# Pairing a minibinder with a strand of a multicopper oxidase domain protein

A phenylalanine near the end of the target chain lies among isoleucines at a binding site built largely from β-strands. The target is a multicopper oxidase domain-containing protein from Bacteroidota, and the binder is a 65-residue miniprotein.

Target sequence: MSESDKILIKQGENIRIILTNNSMMRHPMHLHGHFFRTLNGQGEYAPLKTVLDIMPMETDTIEFHASEKYGDWYFHCHILYHMMSGMGRIFSYENTPANP

Starting binder sequence: PSPSERLIVIQIDPDGDPFMVGISSETDEIQIVVEPVDDPERRRRLIERARRVAEEILERRRRAR

Predicted starting complex, target first:
Amino acid sequence: MSESDKILIKQGENIRIILTNNSMMRHPMHLHGHFFRTLNGQGEYAPLKTVLDIMPMETDTIEFHASEKYGDWYFHCHILYHMMSGMGRIFSYENTPANP
Amino acid sequence: PSPSERLIVIQIDPDGDPFMVGISSETDEIQIVVEPVDDPERRRRLIERARRVAEEILERRRRAR
């Protein structure tokens, strides 16, 4: 197993996220640069979203296509206090050029 | 041939400290991403939970129907 502060993804992958909120607060989770769908049985009818409001004790599964060529893209709680406390992660495309 | 897929599990714990486990469908490679928490004990607990989640997911994938 390896540890890192970024989640590595590759262009062309389908990224499936199983998200569980084990806390007593709702968390509106925002994904930058991509649209996702909730996997809820609606298939192609599921609306495209950039924010998922996950309620206390809820588990949701979402999926997006890793469509970009380069970059680091945030996935974070939209509540500012939570974001500043580190409730977020970065999806980083492999082969992203090092940029100062 | 199957399209490439990456499964990521994200858990927000009761104290609001998220951790993530990424697993490549092609290699079963595991990525553990934990909150950058200043408290070493909290960080250790998060890593331990993430490790247990990762092991459980790998076991389930190996038994996939």

All structures and binding effects described here are computed estimates that only experiments could confirm.

In the starting model, the binder's first strand and the loop before it formed backbone hydrogen bonds along target N14 to N22, while its second and third strands reached target I7, M87 and R89. Each step applied mutations to the working design, the best one so far, and was compared with it.

## Step 1: S2P

The loop mutation S2P left the score about level and was not kept. Neither serine nor proline made steady contact with the target, so there was little to gain or lose.

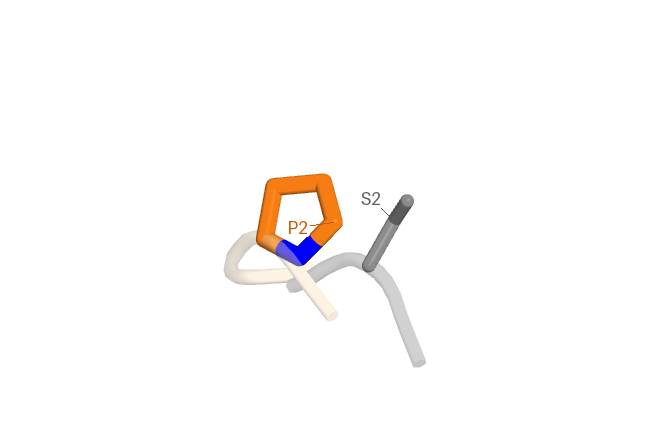
Binder S2P is shown with the old side chain gray and the new one orange; target residues, blue in these close-ups, are too distant to be drawn. These views use one predicted model apiece and draw its polar contacts as dashes; the text counts only contacts that most of the models share.

## Step 2: L7I/E35S

L7I/E35S was superior by the score and became the working design. In the first strand, binder L7 had rested against target R16 and I18, which isoleucine only grazed. Loop residue E35 had contacted target G86 and formed a salt bridge with R89; serine hydrogen-bonded to that arginine instead. Binder V33 also gained contact with target I7. The strand preference of β-branched isoleucine may have helped, but neither mutation was tested alone.

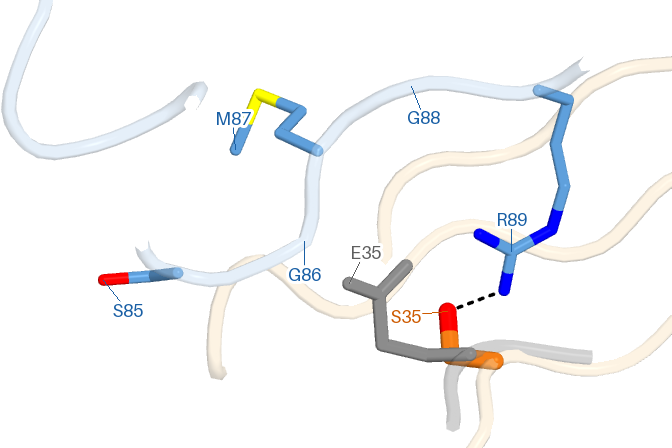
Binder E35S is shown with target S85, G86, M87, G88 and R89.

## Step 3: I8Q

By the score, I8Q was far inferior, and it was discarded. Binder I8 had nestled against target I7, I15 and F91 while its backbone paired with R16 and I18. The glutamine variant could not be placed with confidence. A polar amide is probably a poor partner for this hydrophobic patch.

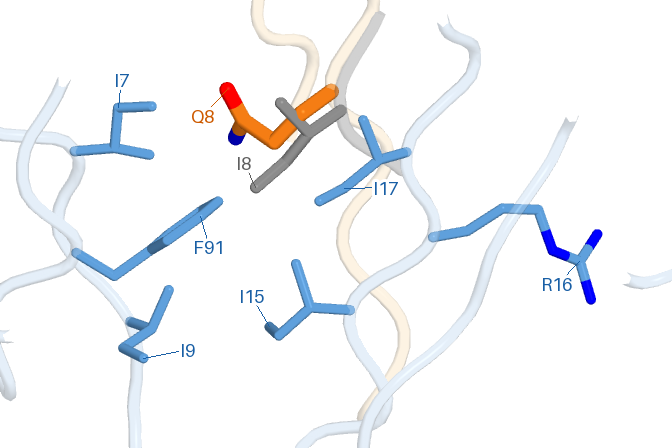
Binder I8Q is shown with target I7, I9, I15, R16, I17 and F91.

## Step 4: I8K/I12V

The pair I8K/I12V also proved far inferior and was dropped. Binder I12, further along the first strand, had lain against target N21 and H27 and paired with the backbone of T20 and N22. No reliable binding arrangement emerged. A charge in the nonpolar patch around position 8 is a likely cause, although shortening residue 12 may have contributed.

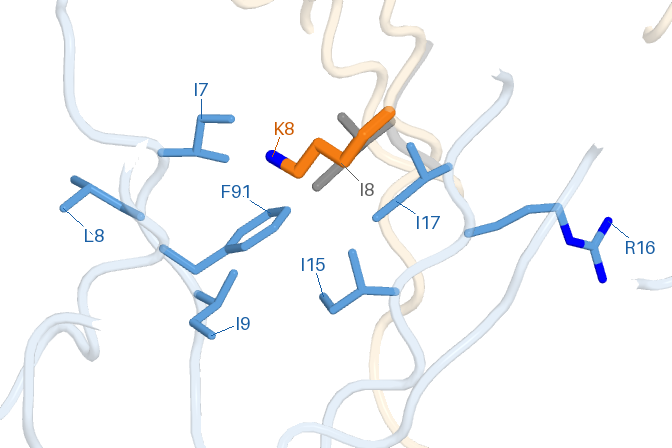
Binder I8K is shown with target I7, L8, I9, I15, R16, I17 and F91.

## Step 5: Q11N

Q11N scored much like the working design, which was retained. The shorter amide exchanged packing against target T20 for a hydrogen bond to N22, apparently an even trade at this first-strand position.

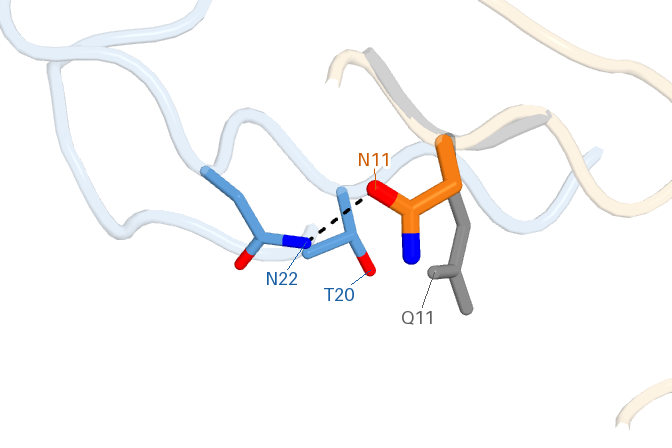
Binder Q11N is shown with target T20 and N22.

## Step 6: S4P/E5G

S4P/E5G gave a design inferior by the score and was rejected. In the opening loop, binder S4 had made a backbone hydrogen bond with target N14, whereas proline had no lasting contact. E5 had formed a salt bridge with target R16, though near the like-charged E63; glycine merely brushed N14. Binder V33 lost target I7 as well. The missing polar bonds and glycine's flexibility may together have loosened this end of the pairing.

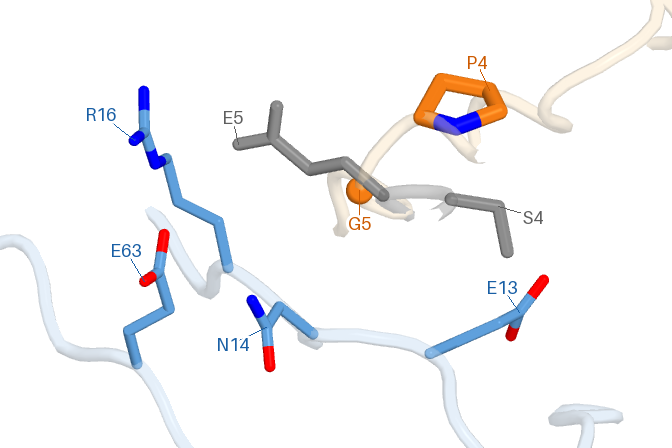
Binder S4P/E5G is shown with target E13, N14, R16 and E63.

## Step 7: V21A/Q31L

With V21A/Q31L, the design was far inferior by the score, so both mutations were abandoned. Binder Q31, in the third strand, had touched target I7 and L8 and hydrogen-bonded to the L8 backbone, which a leucine side chain cannot do. V21, in the second strand, had no steady target contact but may have supported the binder's fold. The variant's position on the target was uncertain, and either change could have been responsible.

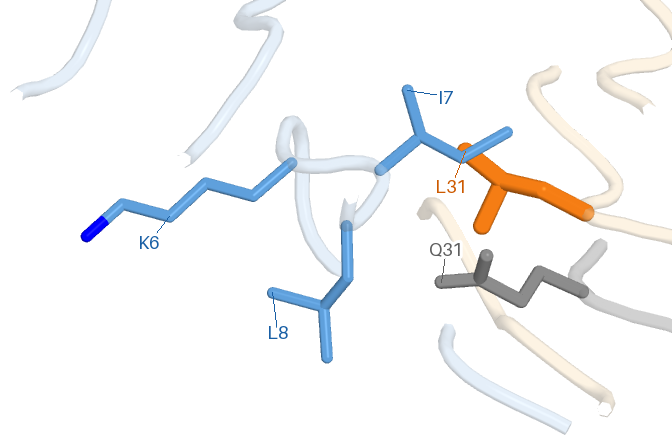
Binder Q31L, laid onto the earlier design's pose, is shown with target K6, I7 and L8.

## Step 8: P18I

P18I was far superior by the score and was carried forward. Proline in the second strand had packed against target M87; isoleucine lightly touched M29, G86, M87 and G88. Elsewhere, binder I32 gained a backbone hydrogen bond with target S4. The light local contacts hardly explain so large a gain. Isoleucine restores the backbone NH that proline lacks and suits a strand, so it may have regularized the binder's sheet.

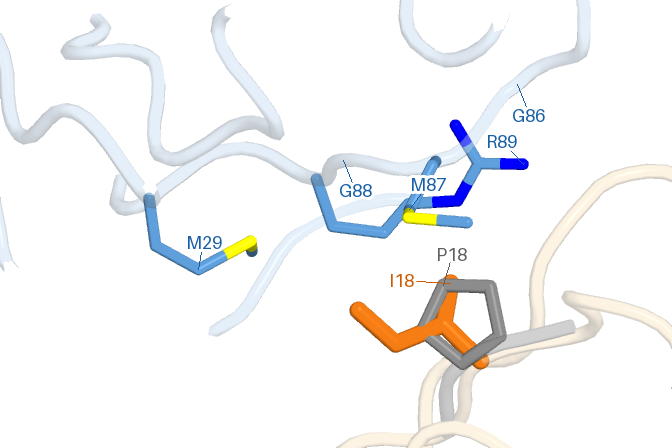
Binder P18I is shown with target M29, G86, M87, G88 and R89.

## Step 9: E5R/R6N/Q11K/P14A

Together, E5R/R6N/Q11K/P14A were inferior by the score and were set aside. Binder R5 replaced an unfavorable approach to target E63 with a salt bridge, but lay against the like-charged R16. Binder R6 had packed against target I9, E13 and I15, salt-bridged to E13 and hydrogen-bonded to the L8 backbone. Asparagine kept only the strand pairing and a hydrogen bond to E13. Binder K11 rested on target T20, and A14, like proline, skimmed N22 and S23. Lost packing at position 6 and repulsion at position 5 are plausible causes, though neither was isolated.

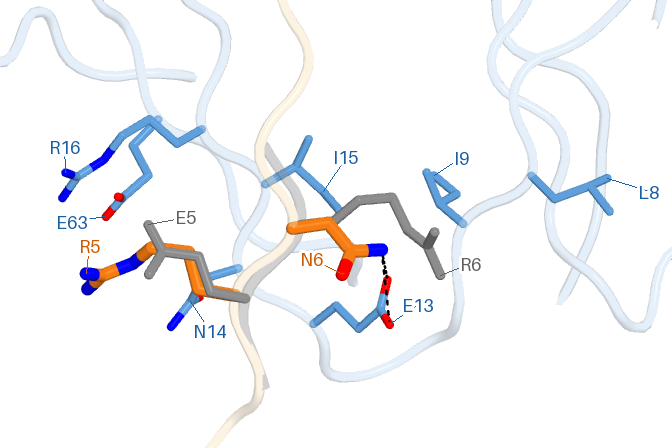
Binder E5R/R6N is shown with target L8, I9, E13, N14, I15, R16 and E63.

## Step 10: P14L

P14L made no appreciable difference to the score and was not adopted. Leucine extended this loop's faint contacts from target N22 and S23 to M24, and binder I18 settled onto target M87. The extra hydrophobic bulk seemed to find no pocket to fill.

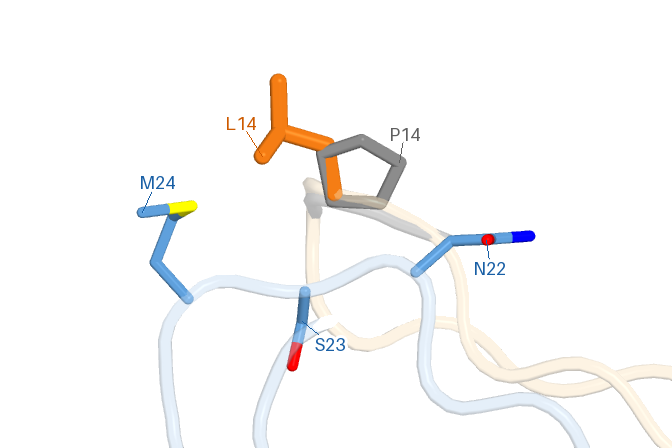
Binder P14L is shown with target N22, S23 and M24.

## Step 11: S2P/S4P/R6L/S24R

The combination S2P/S4P/R6L/S24R emerged superior by the score and became the working design. Binder L6 kept packing against target I15 and the backbone bond to R16, but gave up arginine's salt bridge to E13 and hydrogen bond to the L8 backbone. Binder R24 supplied both from the second strand, where serine had made no steady contact, despite lying against the like-charged target K10.

Binder P4 leaned on target R16, while E5 met E13 and took up backbone bonding to N14. P2 had no steady target contact. Dividing the old arginine's work between two residues may have helped, but the gain belongs to the whole set. Since S4P also appeared in step 6, its value cannot be read from either result.

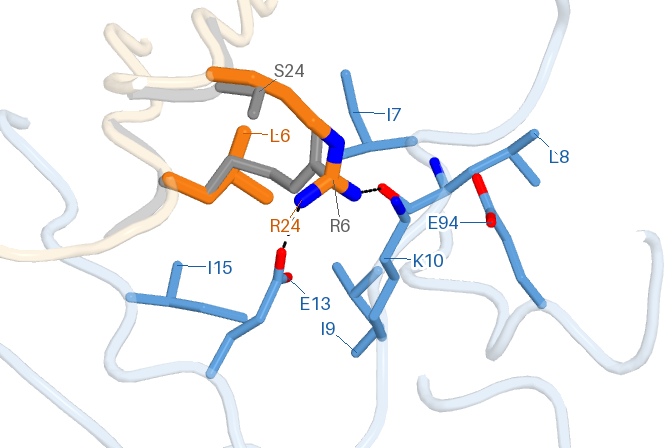
Binder R6L/S24R is shown with target I7, L8, I9, K10, E13, I15 and E94.

## Step 12: P14E

The score was essentially unmoved by P14E, and proline stayed. Glutamate, like proline, only skimmed target N22 and S23. Binder I30 lost its backbone bond with target S2 at no evident cost.

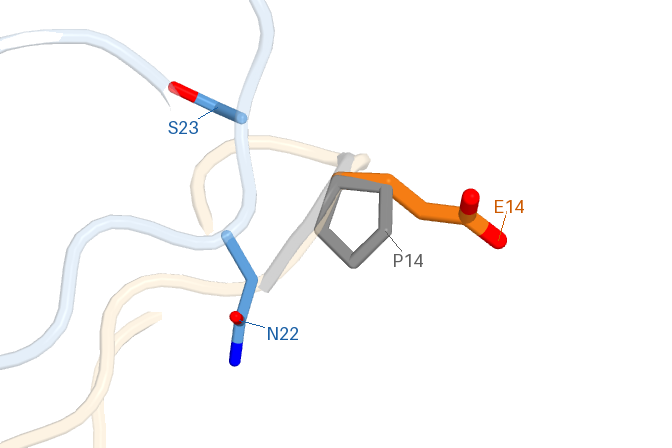
Binder P14E is shown with target N22 and S23.

## Step 13: T27G

T27G turned out inferior by the score and was not retained. Neither residue made steady contact with the target, so contacts do not explain the loss. Glycine may have made the loop between the second and third strands too flexible.

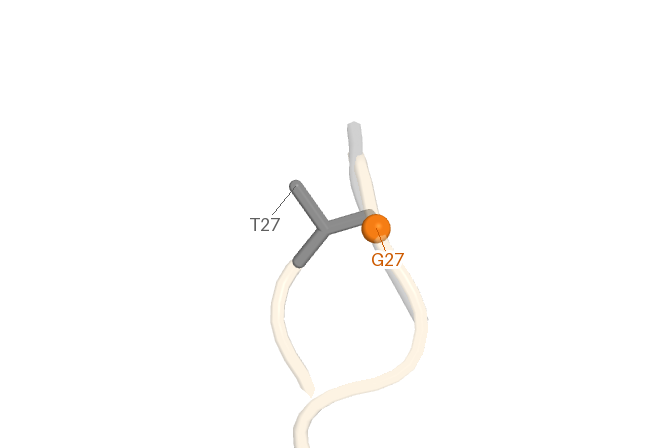
Binder T27G is shown with no target residue near enough to be drawn.

## Step 14: I8K/I10L/R51H/E55D

The score placed I8K/I10L/R51H/E55D far below the working design, which stood unchanged. Binder K8 remained against target I7, I17 and F91 but lost I15. L10 kept target L19 and F75 but lost I17. Both preserved their backbone pairing. In the helix, H51 gave up a salt bridge with target E3, and D55 a slight touch on M1. Contacts also shifted around binder P4, E5 and I18. A lysine among nonpolar side chains is the likeliest liability, consistent with steps 3 and 4, although the other mutations may share the blame.

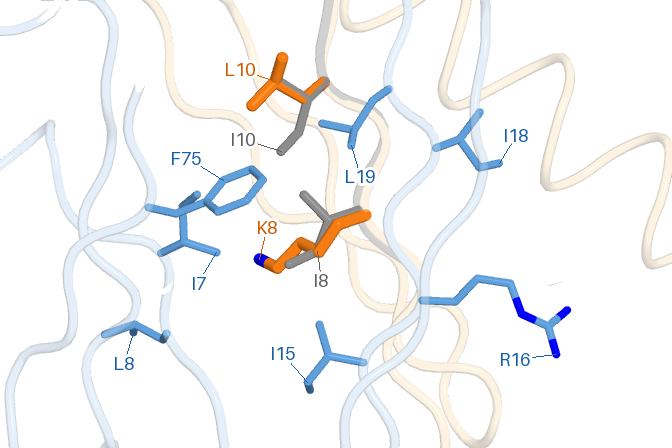
Binder I8K/I10L is shown with target I7, L8, I15, R16, I18, L19 and F75.

## Step 15: V9I/P14E

V9I/P14E came out roughly even by the score and was not kept. Binder I9 lay against target I18 as valine had, and E14 again grazed N22 and S23. Binder I30, I32 and R51 lost contacts with target S2 and E3, suggesting that those particular interactions mattered little.

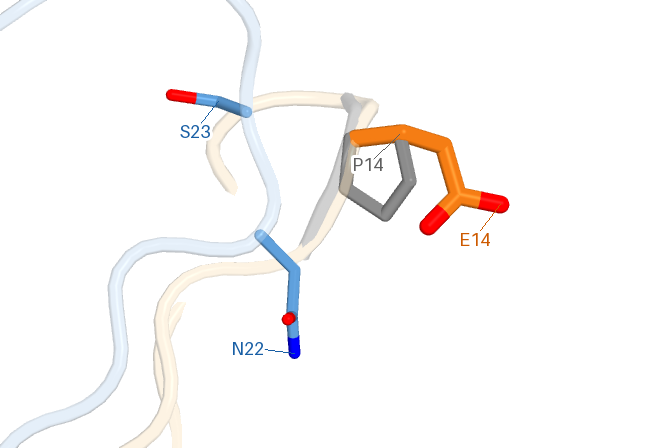
Binder P14E is shown with target N22 and S23.

## Step 16: E26K

Reversing a loop charge with E26K gave a comparable score, so glutamate remained. Neither side chain engaged the target steadily, which probably explains the tolerance.

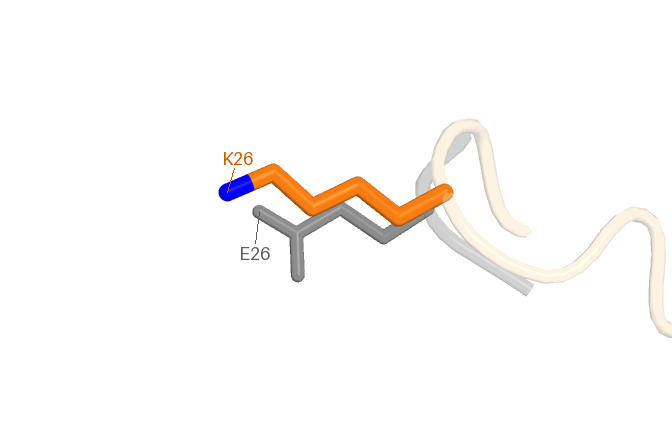
Binder E26K is shown with no target residue within drawing range.

## The final design

The best design was that of step 11, carrying S2P/S4P/R6L/L7I/P18I/S24R/E35S. It was far superior to the start by the score, and its interface was predicted with confidence.

Final binder sequence: PPPPELIIVIQIDPDGDIFMVGIRSETDEIQIVVSPVDDPERRRRLIERARRVAEEILERRRRAR

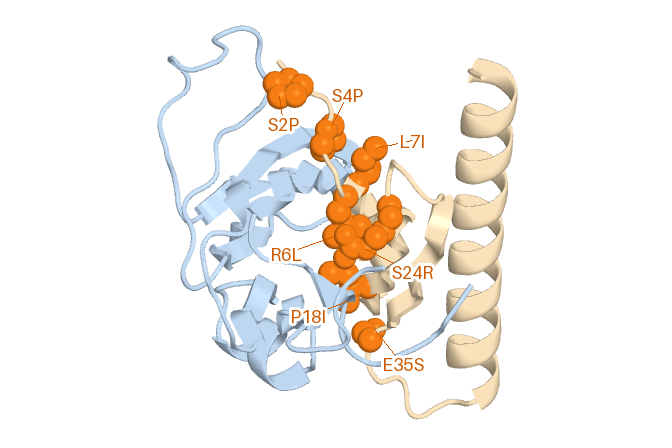
The final complex is shown with the target pale blue, the binder pale orange and side chains that differ from the start as orange spheres.

## What this target wants from a binder

The predictions favor a strand that pairs with the target backbone from N14 to N22 and presents hydrophobic side chains. Binder I8 meets target I7, I15, I17 and F91; I10 meets I17, L19 and F75; and I12 meets L19 and H27. L6 and V9 add packing against target I15 and I18, respectively.

In the second strand, the models favor isoleucine over proline at position 18, near target M87, the only gain traced to a single mutation. Binder M20 covers target I7, R89 and F91. An arginine able to reach target E13 and the L8 backbone, finally R24, featured in every working design. In the third strand, binder I30 to V33 lie along the target's first residues, with Q31 also bonding to the L8 backbone.

The predictions argue against polar or charged side chains at binder position 8 and glycine at 27. They also caution against changing V21 and Q31, or placing glycine or arginine at 5, although these were tested only in combinations. Binder positions 2, 9, 11, 14 and 26 tolerated some substitutions with little change in predicted binding.